Designing a minibinder for a helix-turn-helix transcriptional regulator

The starting design is a helical minibinder of 94 residues with no reliably modelled position on its target, a helix-turn-helix transcriptional regulator. All structures and binding effects here are computed, not measured, and may be mistaken.

Target sequence: MQNLVCESRQALAWSQQRLADELGVSRQTIISIERGRFDPSLPLAFRLAATFGTTLEELFFPEQDASSSDASVPPSTSPQSQP

Starting design: SEAIRNLLLEHFNTVVSLRKQFDAAETLSQLYDIRQDLFDILDDMESDAEFFKKNGVALADRLFYAEITGEIAKIIYALISEVEKRIAEKEAQQ

Here is the predicted structure of the unmutated complex.
């Protein structure tokens, strides 16, 4: 699942540590999400969207590795990552 | 700007926290994690600089950010050196 967590955090001029503190997770969890190594749980994904003042569908969207198996429009019912 | 100064303080405070963790560290696992976290700060500061450039942040703010993160990087590299020295000592005891 592609995401805009890094860009959204940087737009606020927040460090990874500050975002981690805000959400009650480790800094390593934030790094893993930003690098695409870990999809957050649904509760965490909603909290991220709320923190950035955006929607889940704008923050998380299907991977577009070759446009072969994803939606080509902005997500309105984007798939949710597991925990 | 105030946002940039706050971000720099956050980076610095994270390094201070990692030094405290290093002072209290007892295991190789803790030392490896501290070393990785220090390198991750360096990567984040570089990523921030790229983001600010791509998104039209004022040149004065970008230059200030580069100057201060350069100083923070010096502190980080010195701490990495201390962490690696203690890692080597503990590995030699195995």
């Amino acid at each position: 699942m592609q995401n805009l967590v890094c860009e959204s955090r940087q737009a606020l001029a927040w460090s990874q540590q500050r975002l981690a503190d805000e959400l009650g997770v480790s800094r390593q969890t934030i790094i893993s999400i930003e690098r695409g190594r870990f999809d957050p749980s649904l509760p965490l994904a909603f909290r991220l969207a709320a923190t950035f003042g955006t929607t889940l569908e704008e923050l998380f969207f299907p991977e577009q590795d070759a446009s072969s198996s994803d939606a080509s429009v902005p997500p309105s019912t984007s798939p949710q990552s597991q925990p | 700007s105030e946002a940039i100064r706050n971000l720099l303080l956050e980076h610095f405070n994270t390094v201070v926290s990692l030094r405290k963790q290093f002072d209290a560290a007892e295991t190789l696992s803790q030392l490896y994690d501290i070393r990785q976290d220090l390198f991750d700060i360096l990567d984040d500061m570089e990523s921030d600089a790229e983001f600010f450039k791509k998104n039209g942040v004022a040149l004065a703010d970008r230059l200030f950010y580069a100057e201060i993160t350069g100083e923070i990087a010096k502190i980080i590299y010195a701490l990495i050196s201390e962490v690696e020295k203690r890692i080597a000592e503990k590995e030699a005891q195995q």

Each trial alters the reference, the best design so far, and is compared with it. Substitutions are always in the binder, and target residues are marked as such.

1. Q: What does D40Y/S47T do in helix 2?

A: The variant ranks lower. An acid becomes an aromatic ring and a serine gains a methyl group, but neither design docks convincingly, so contacts cannot explain the drop.

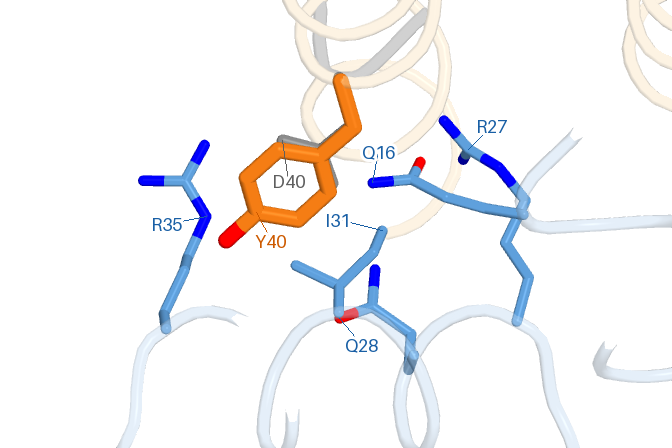
D40Y near target Q16, R27, Q28, I31 and R35, with the old side chain gray, the new one orange and target residues blue. The close-ups each come from a single predicted structure, whose polar contacts are dashed; the discussion ignores those that don't recur across predictions.

2. Q: How does S17K/Q30E fare?

A: The ranking is essentially unchanged. Adding a positive charge to helix 1 and a negative one to helix 2 leaves the placement uncertain, and the start remains the reference.

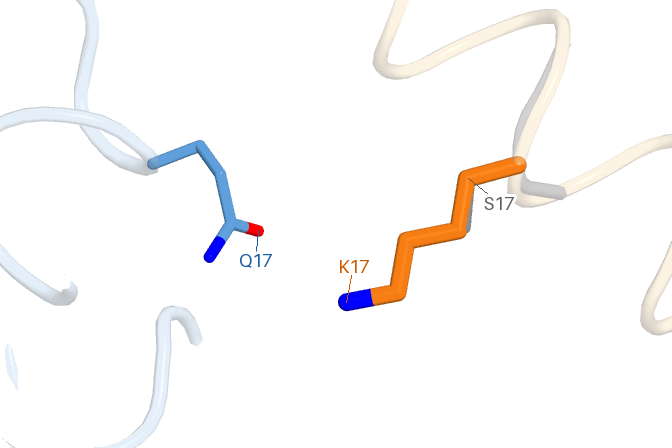
S17K near target Q17, with the old binder overlaid on the new pose.

3. Q: What follows from T14D/Q30E/D37E?

A: It is predicted to diminish binding. The binder gains two acids and lengthens another, yet still has no dependable pose from which to read a cause.

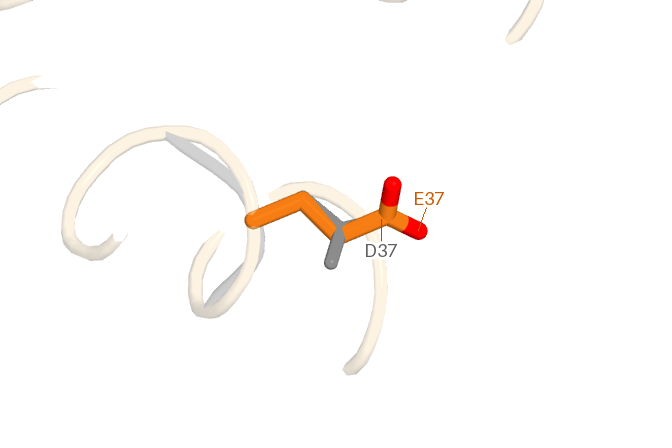
D37E, with the old binder overlaid on the new pose and no target residue close enough to draw.

4. Q: What is the effect of L7M/H11S in helix 1?

A: This pair ranks lower. A branched hydrophobic side chain becomes a flexible one, and a ring gives way to a small hydroxyl. With docking unresolved, the reason is unclear.

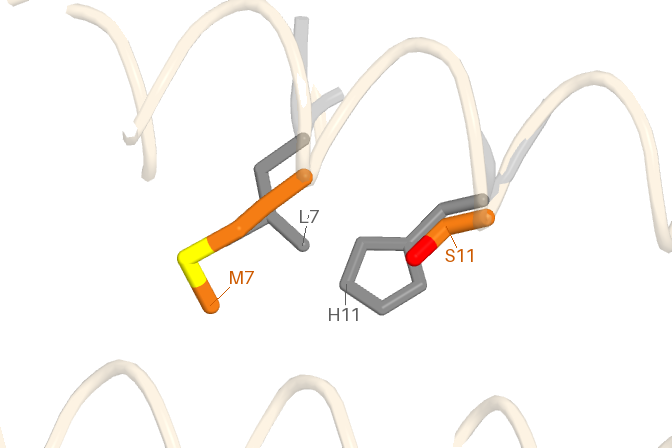
L7M/H11S, with the old binder overlaid on the new pose and no target residue within drawing range.

5. Q: How does I41F/F51A compare?

A: Predicted binding diminishes. Helix 2 gains an aromatic ring at one position and loses one at another, with no trustworthy contacts before or after. The starting design stays the reference.

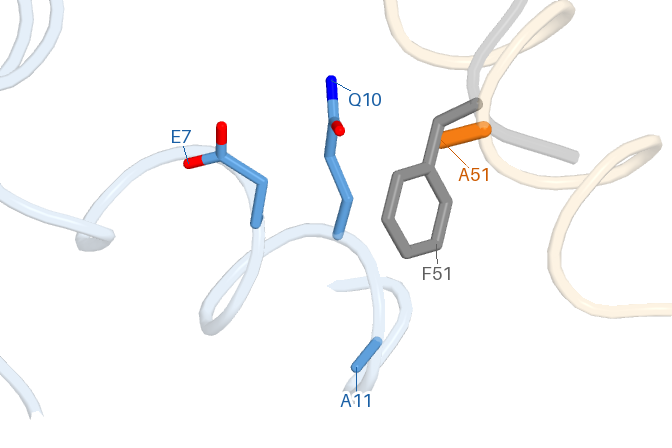
F51A near target E7, Q10 and A11.

6. Q: What happens with S17K/D37E/D48N?

A: The modelled interface improves, and this becomes the reference. A defined pose appears. In helix 2, E37 forms a salt bridge with target R27 and packs against target Q28, while N48 hydrogen-bonds to target Q10. In helix 1, K17 grazes target Q17.

Glutamate's extra reach may suit the arginine, and a neutral amide can both donate and accept hydrogen bonds. S17K and D37E have each appeared without a gain, which hints at a role for D48N, but their partners differed and no substitution is isolated.

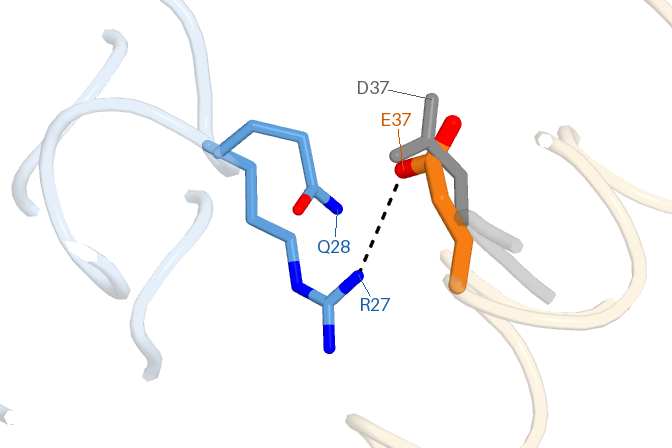
D37E near target R27 and Q28.

7. Q: What does H11F/T14D do in helix 1?

A: It is predicted to boost binding, and both substitutions carry forward. H11 had no lasting contact, whereas F11 packs against S15 in a target loop, perhaps offering a better nonpolar surface. Position 14 switches its packing from target R27 to target Q17.

Contacts shift elsewhere too. Binder D44 gains a hydrogen bond to the backbone of target Q16, and the backbone of binder S47 gains one to target Q10. Binder E10 stops packing on target S15, and binder D40 and D43 lose their salt bridges with target R35. The gain may reflect this overall reseating.

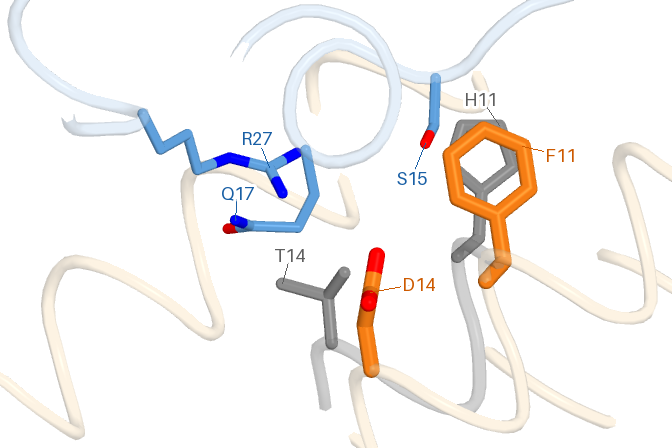
T14D/H11F near target S15, Q17 and R27.

8. Q: Where does L7H/N48Q rank?

A: Far lower, and the pose becomes unreliable. L7 had packed against the target loop of A13, W14 and S15, while N48 lightly touched target R9, Q10 and W14. Polar histidine may suit the loop poorly, or glutamine may be too long for its site.

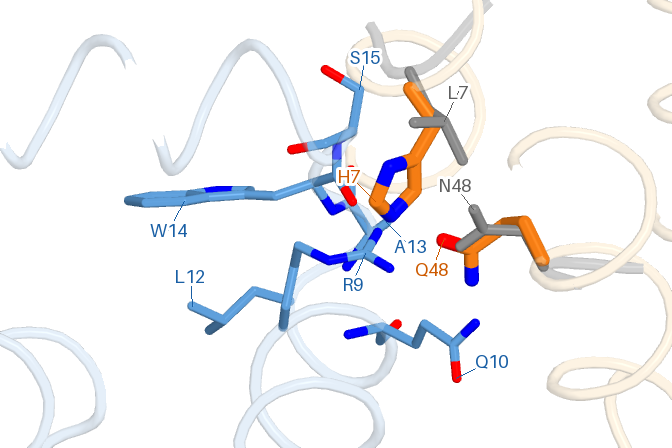
L7H/N48Q overlaid on the reference pose, near target R9, Q10, L12, A13, W14 and S15.

9. Q: What comes of Y32K/R86A?

A: The design ranks higher and becomes the reference. Position 32 in helix 2 and position 86 in helix 3 make no persistent target contact before or after, so the interface contacts do not explain the gain. An effect on the binder's own fold is possible.

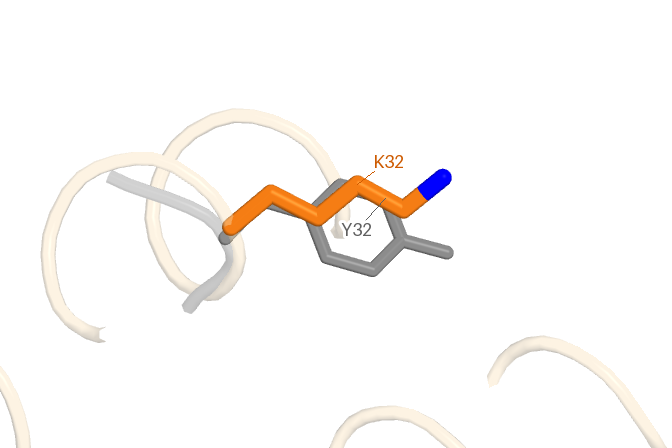
Y32K, with no target residue close enough to draw.

10. Q: How does Q30E/S47D fare in helix 2?

A: The modelled interface deteriorates sharply. Position 30 stays clear of the target. S47 made both a backbone and a side-chain hydrogen bond to target Q10, and D47 keeps only the backbone one. Aspartate cannot donate a hydrogen bond as serine's hydroxyl can, which may account for the loss, although Q30E could contribute.

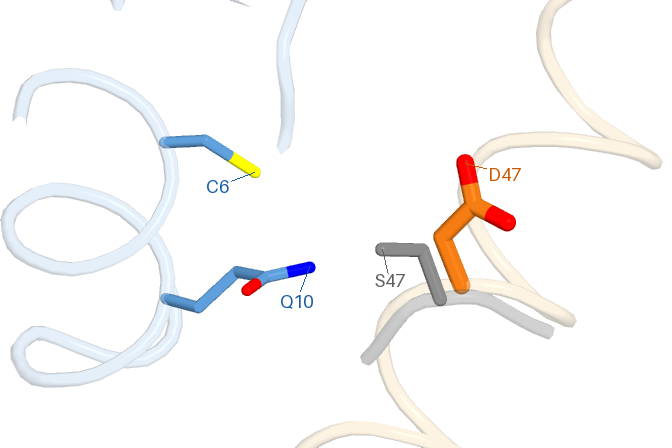
S47D near target C6 and Q10.

11. Q: What is the result of L18V/N48D?

A: Predicted binding diminishes greatly, and the binder no longer docks with any certainty. L18 in helix 1 had no regular target contact, though valine could weaken that helix. N48D restores the starting acid where asparagine brushed target R9, Q10 and W14. This fits a preference for a neutral side chain there, without proving it.

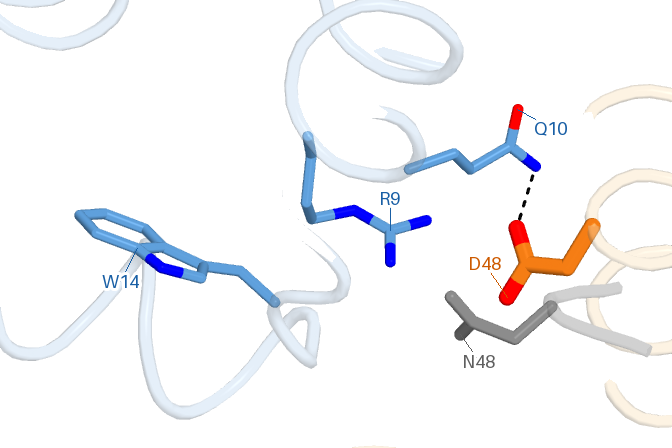
N48D near target R9, Q10 and W14.

12. Q: What about Q30E/S47D/A49G?

A: It ranks far below the reference. Positions 30 and 49 have no stable target contact in either design. D47 now only skims target Q10, having lost both of serine's hydrogen bonds. Glycine may loosen helix 2, but the other two substitutions already fared badly without it.

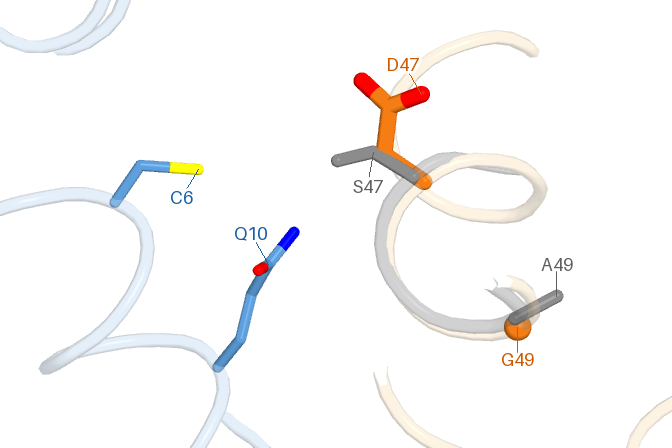
S47D/A49G near target C6 and Q10.

13. Q: What does D14L/E37Y/I41D do?

A: The modelled interface deteriorates markedly. L14 packs against target Q17 as D14 did. E37 had a salt bridge and a backbone hydrogen bond with target R27, which Y37 hardly reaches. D41 forms its own salt bridge with that arginine, where I41 had made only glancing contact. The new bridge apparently cannot offset the other changes, so the acid's location may matter as much as its charge.

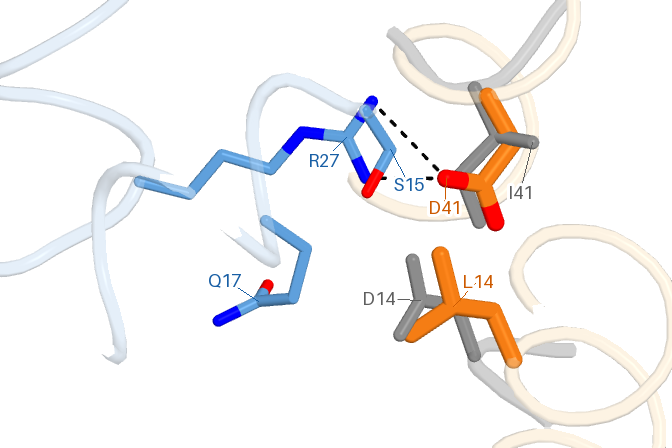
D14L/I41D near target S15, Q17 and R27.

14. Q: How does E10D/D44I/N48E compare?

A: It ranks far lower, with no dependable pose. Binder E10 had hydrogen-bonded to the side chain and backbone of target S15, and both packed and formed a salt bridge with target R18. Aspartate may be too short for this.

Binder D44 had a salt bridge with target R9, and it packed against target Q16 and hydrogen-bonded to its backbone. Isoleucine cannot supply those polar interactions. N48E also puts an acid beside target R9, Q10 and W14. Any of the three could contribute.

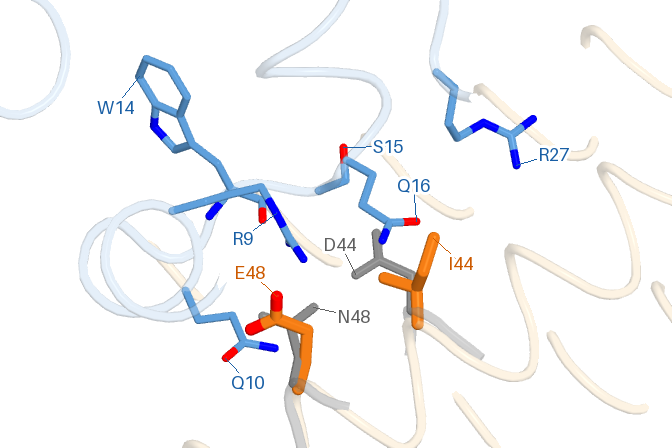
D44I/N48E overlaid on the reference pose, near target R9, Q10, W14, S15, Q16 and R27.

15. Q: What follows from A3I/E10H in helix 1?

A: A large drop in binding is predicted, and the placement becomes uncertain. A3 only just touched target A13, so isoleucine might crowd the loop. Histidine lacks the negative charge with which E10 engaged target R18, and may also disrupt the hydrogen bonds to target S15.

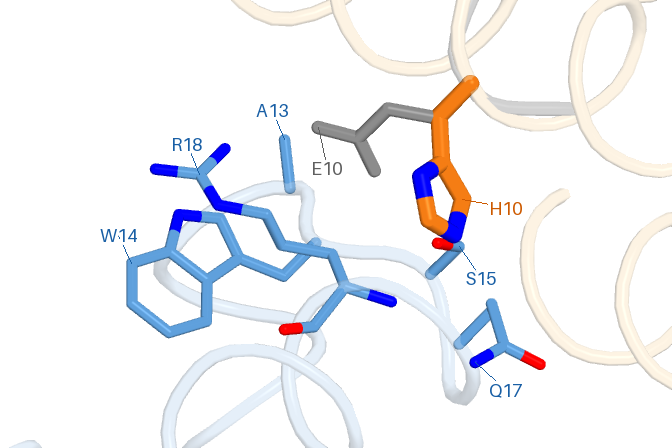
E10H overlaid on the reference pose, near target A13, W14, S15, Q17 and R18.

16. Q: What is the effect of D14S/I41K/D44N?

A: The modelled interface deteriorates severely, leaving no well-defined pose. Serine shortens the side chain that packed on target Q17. Lysine brings positive charge near target R27, which I41 grazed, and asparagine removes the charge that paired with target R9. A less negative binder face plausibly suits these arginines poorly.

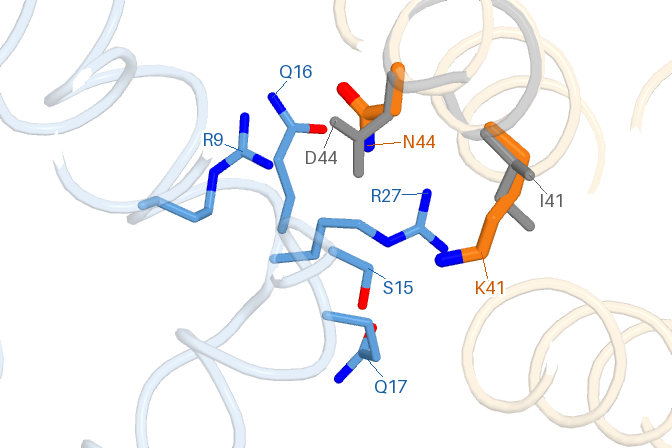
D44N/I41K overlaid on the reference pose, near target R9, S15, Q16, Q17 and R27.

17. Q: How does N48S/A86R fare?

A: The pair ranks lower, so the reference stands. S48 keeps light contact with target R9 and Q10 but no longer reaches target W14. The restored R86 has no sustained target contact, like A86. The decline could come from the shorter side chain at 48 or from undoing part of trial 9.

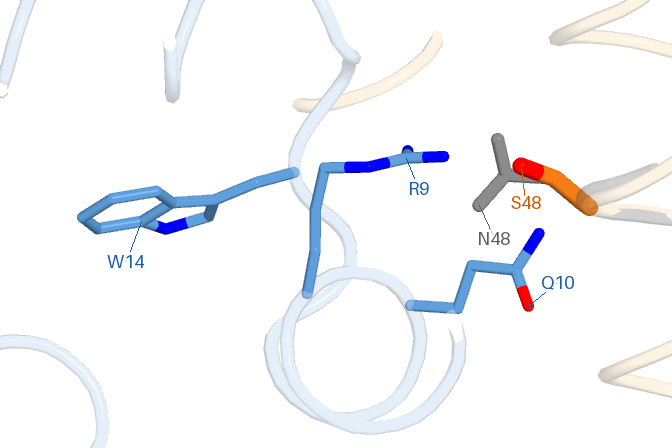
N48S near target R9, Q10 and W14.

The best design is the one from trial 9, carrying H11F/T14D/S17K/Y32K/D37E/D48N/R86A. It ranks far higher than the start and has a confidently predicted interface.

Final design: SEAIRNLLLEFFNDVVKLRKQFDAAETLSQLKDIRQELFDILDDMESNAEFFKKNGVALADRLFYAEITGEIAKIIYALISEVEKAIAEKEAQQ

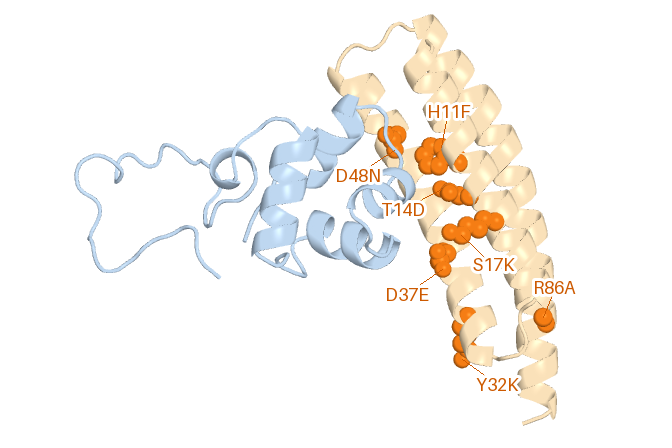
The final complex, with the target pale blue, the binder pale orange and side chains that differ from the start as orange spheres.

For this target, the predictions favor a binder face built from helices 1 and 2, with acids placed to meet arginines: E10 for target R18 and S15, E37 for target R27, and D44 for target R9 and Q16. Binder D40 adds a hydrogen bond to target Q28 and packs against target I31.

Nonpolar side chains supply further packing, with L7 on the target's A13–S15 loop, F11 on target S15, and F51 on target E7, Q10 and A11. Binder D14 rests against target Q17. Around target Q10, the models favor small neutral polar residues, serine at 47 and asparagine at 48.

The predictions argue against acids at 47 or 48, a polar ring at 7, positive charge at 41, shortening E10, and removing the charge at 10, 37 or 44. Every trial combined substitutions, so these preferences for single positions remain inferences.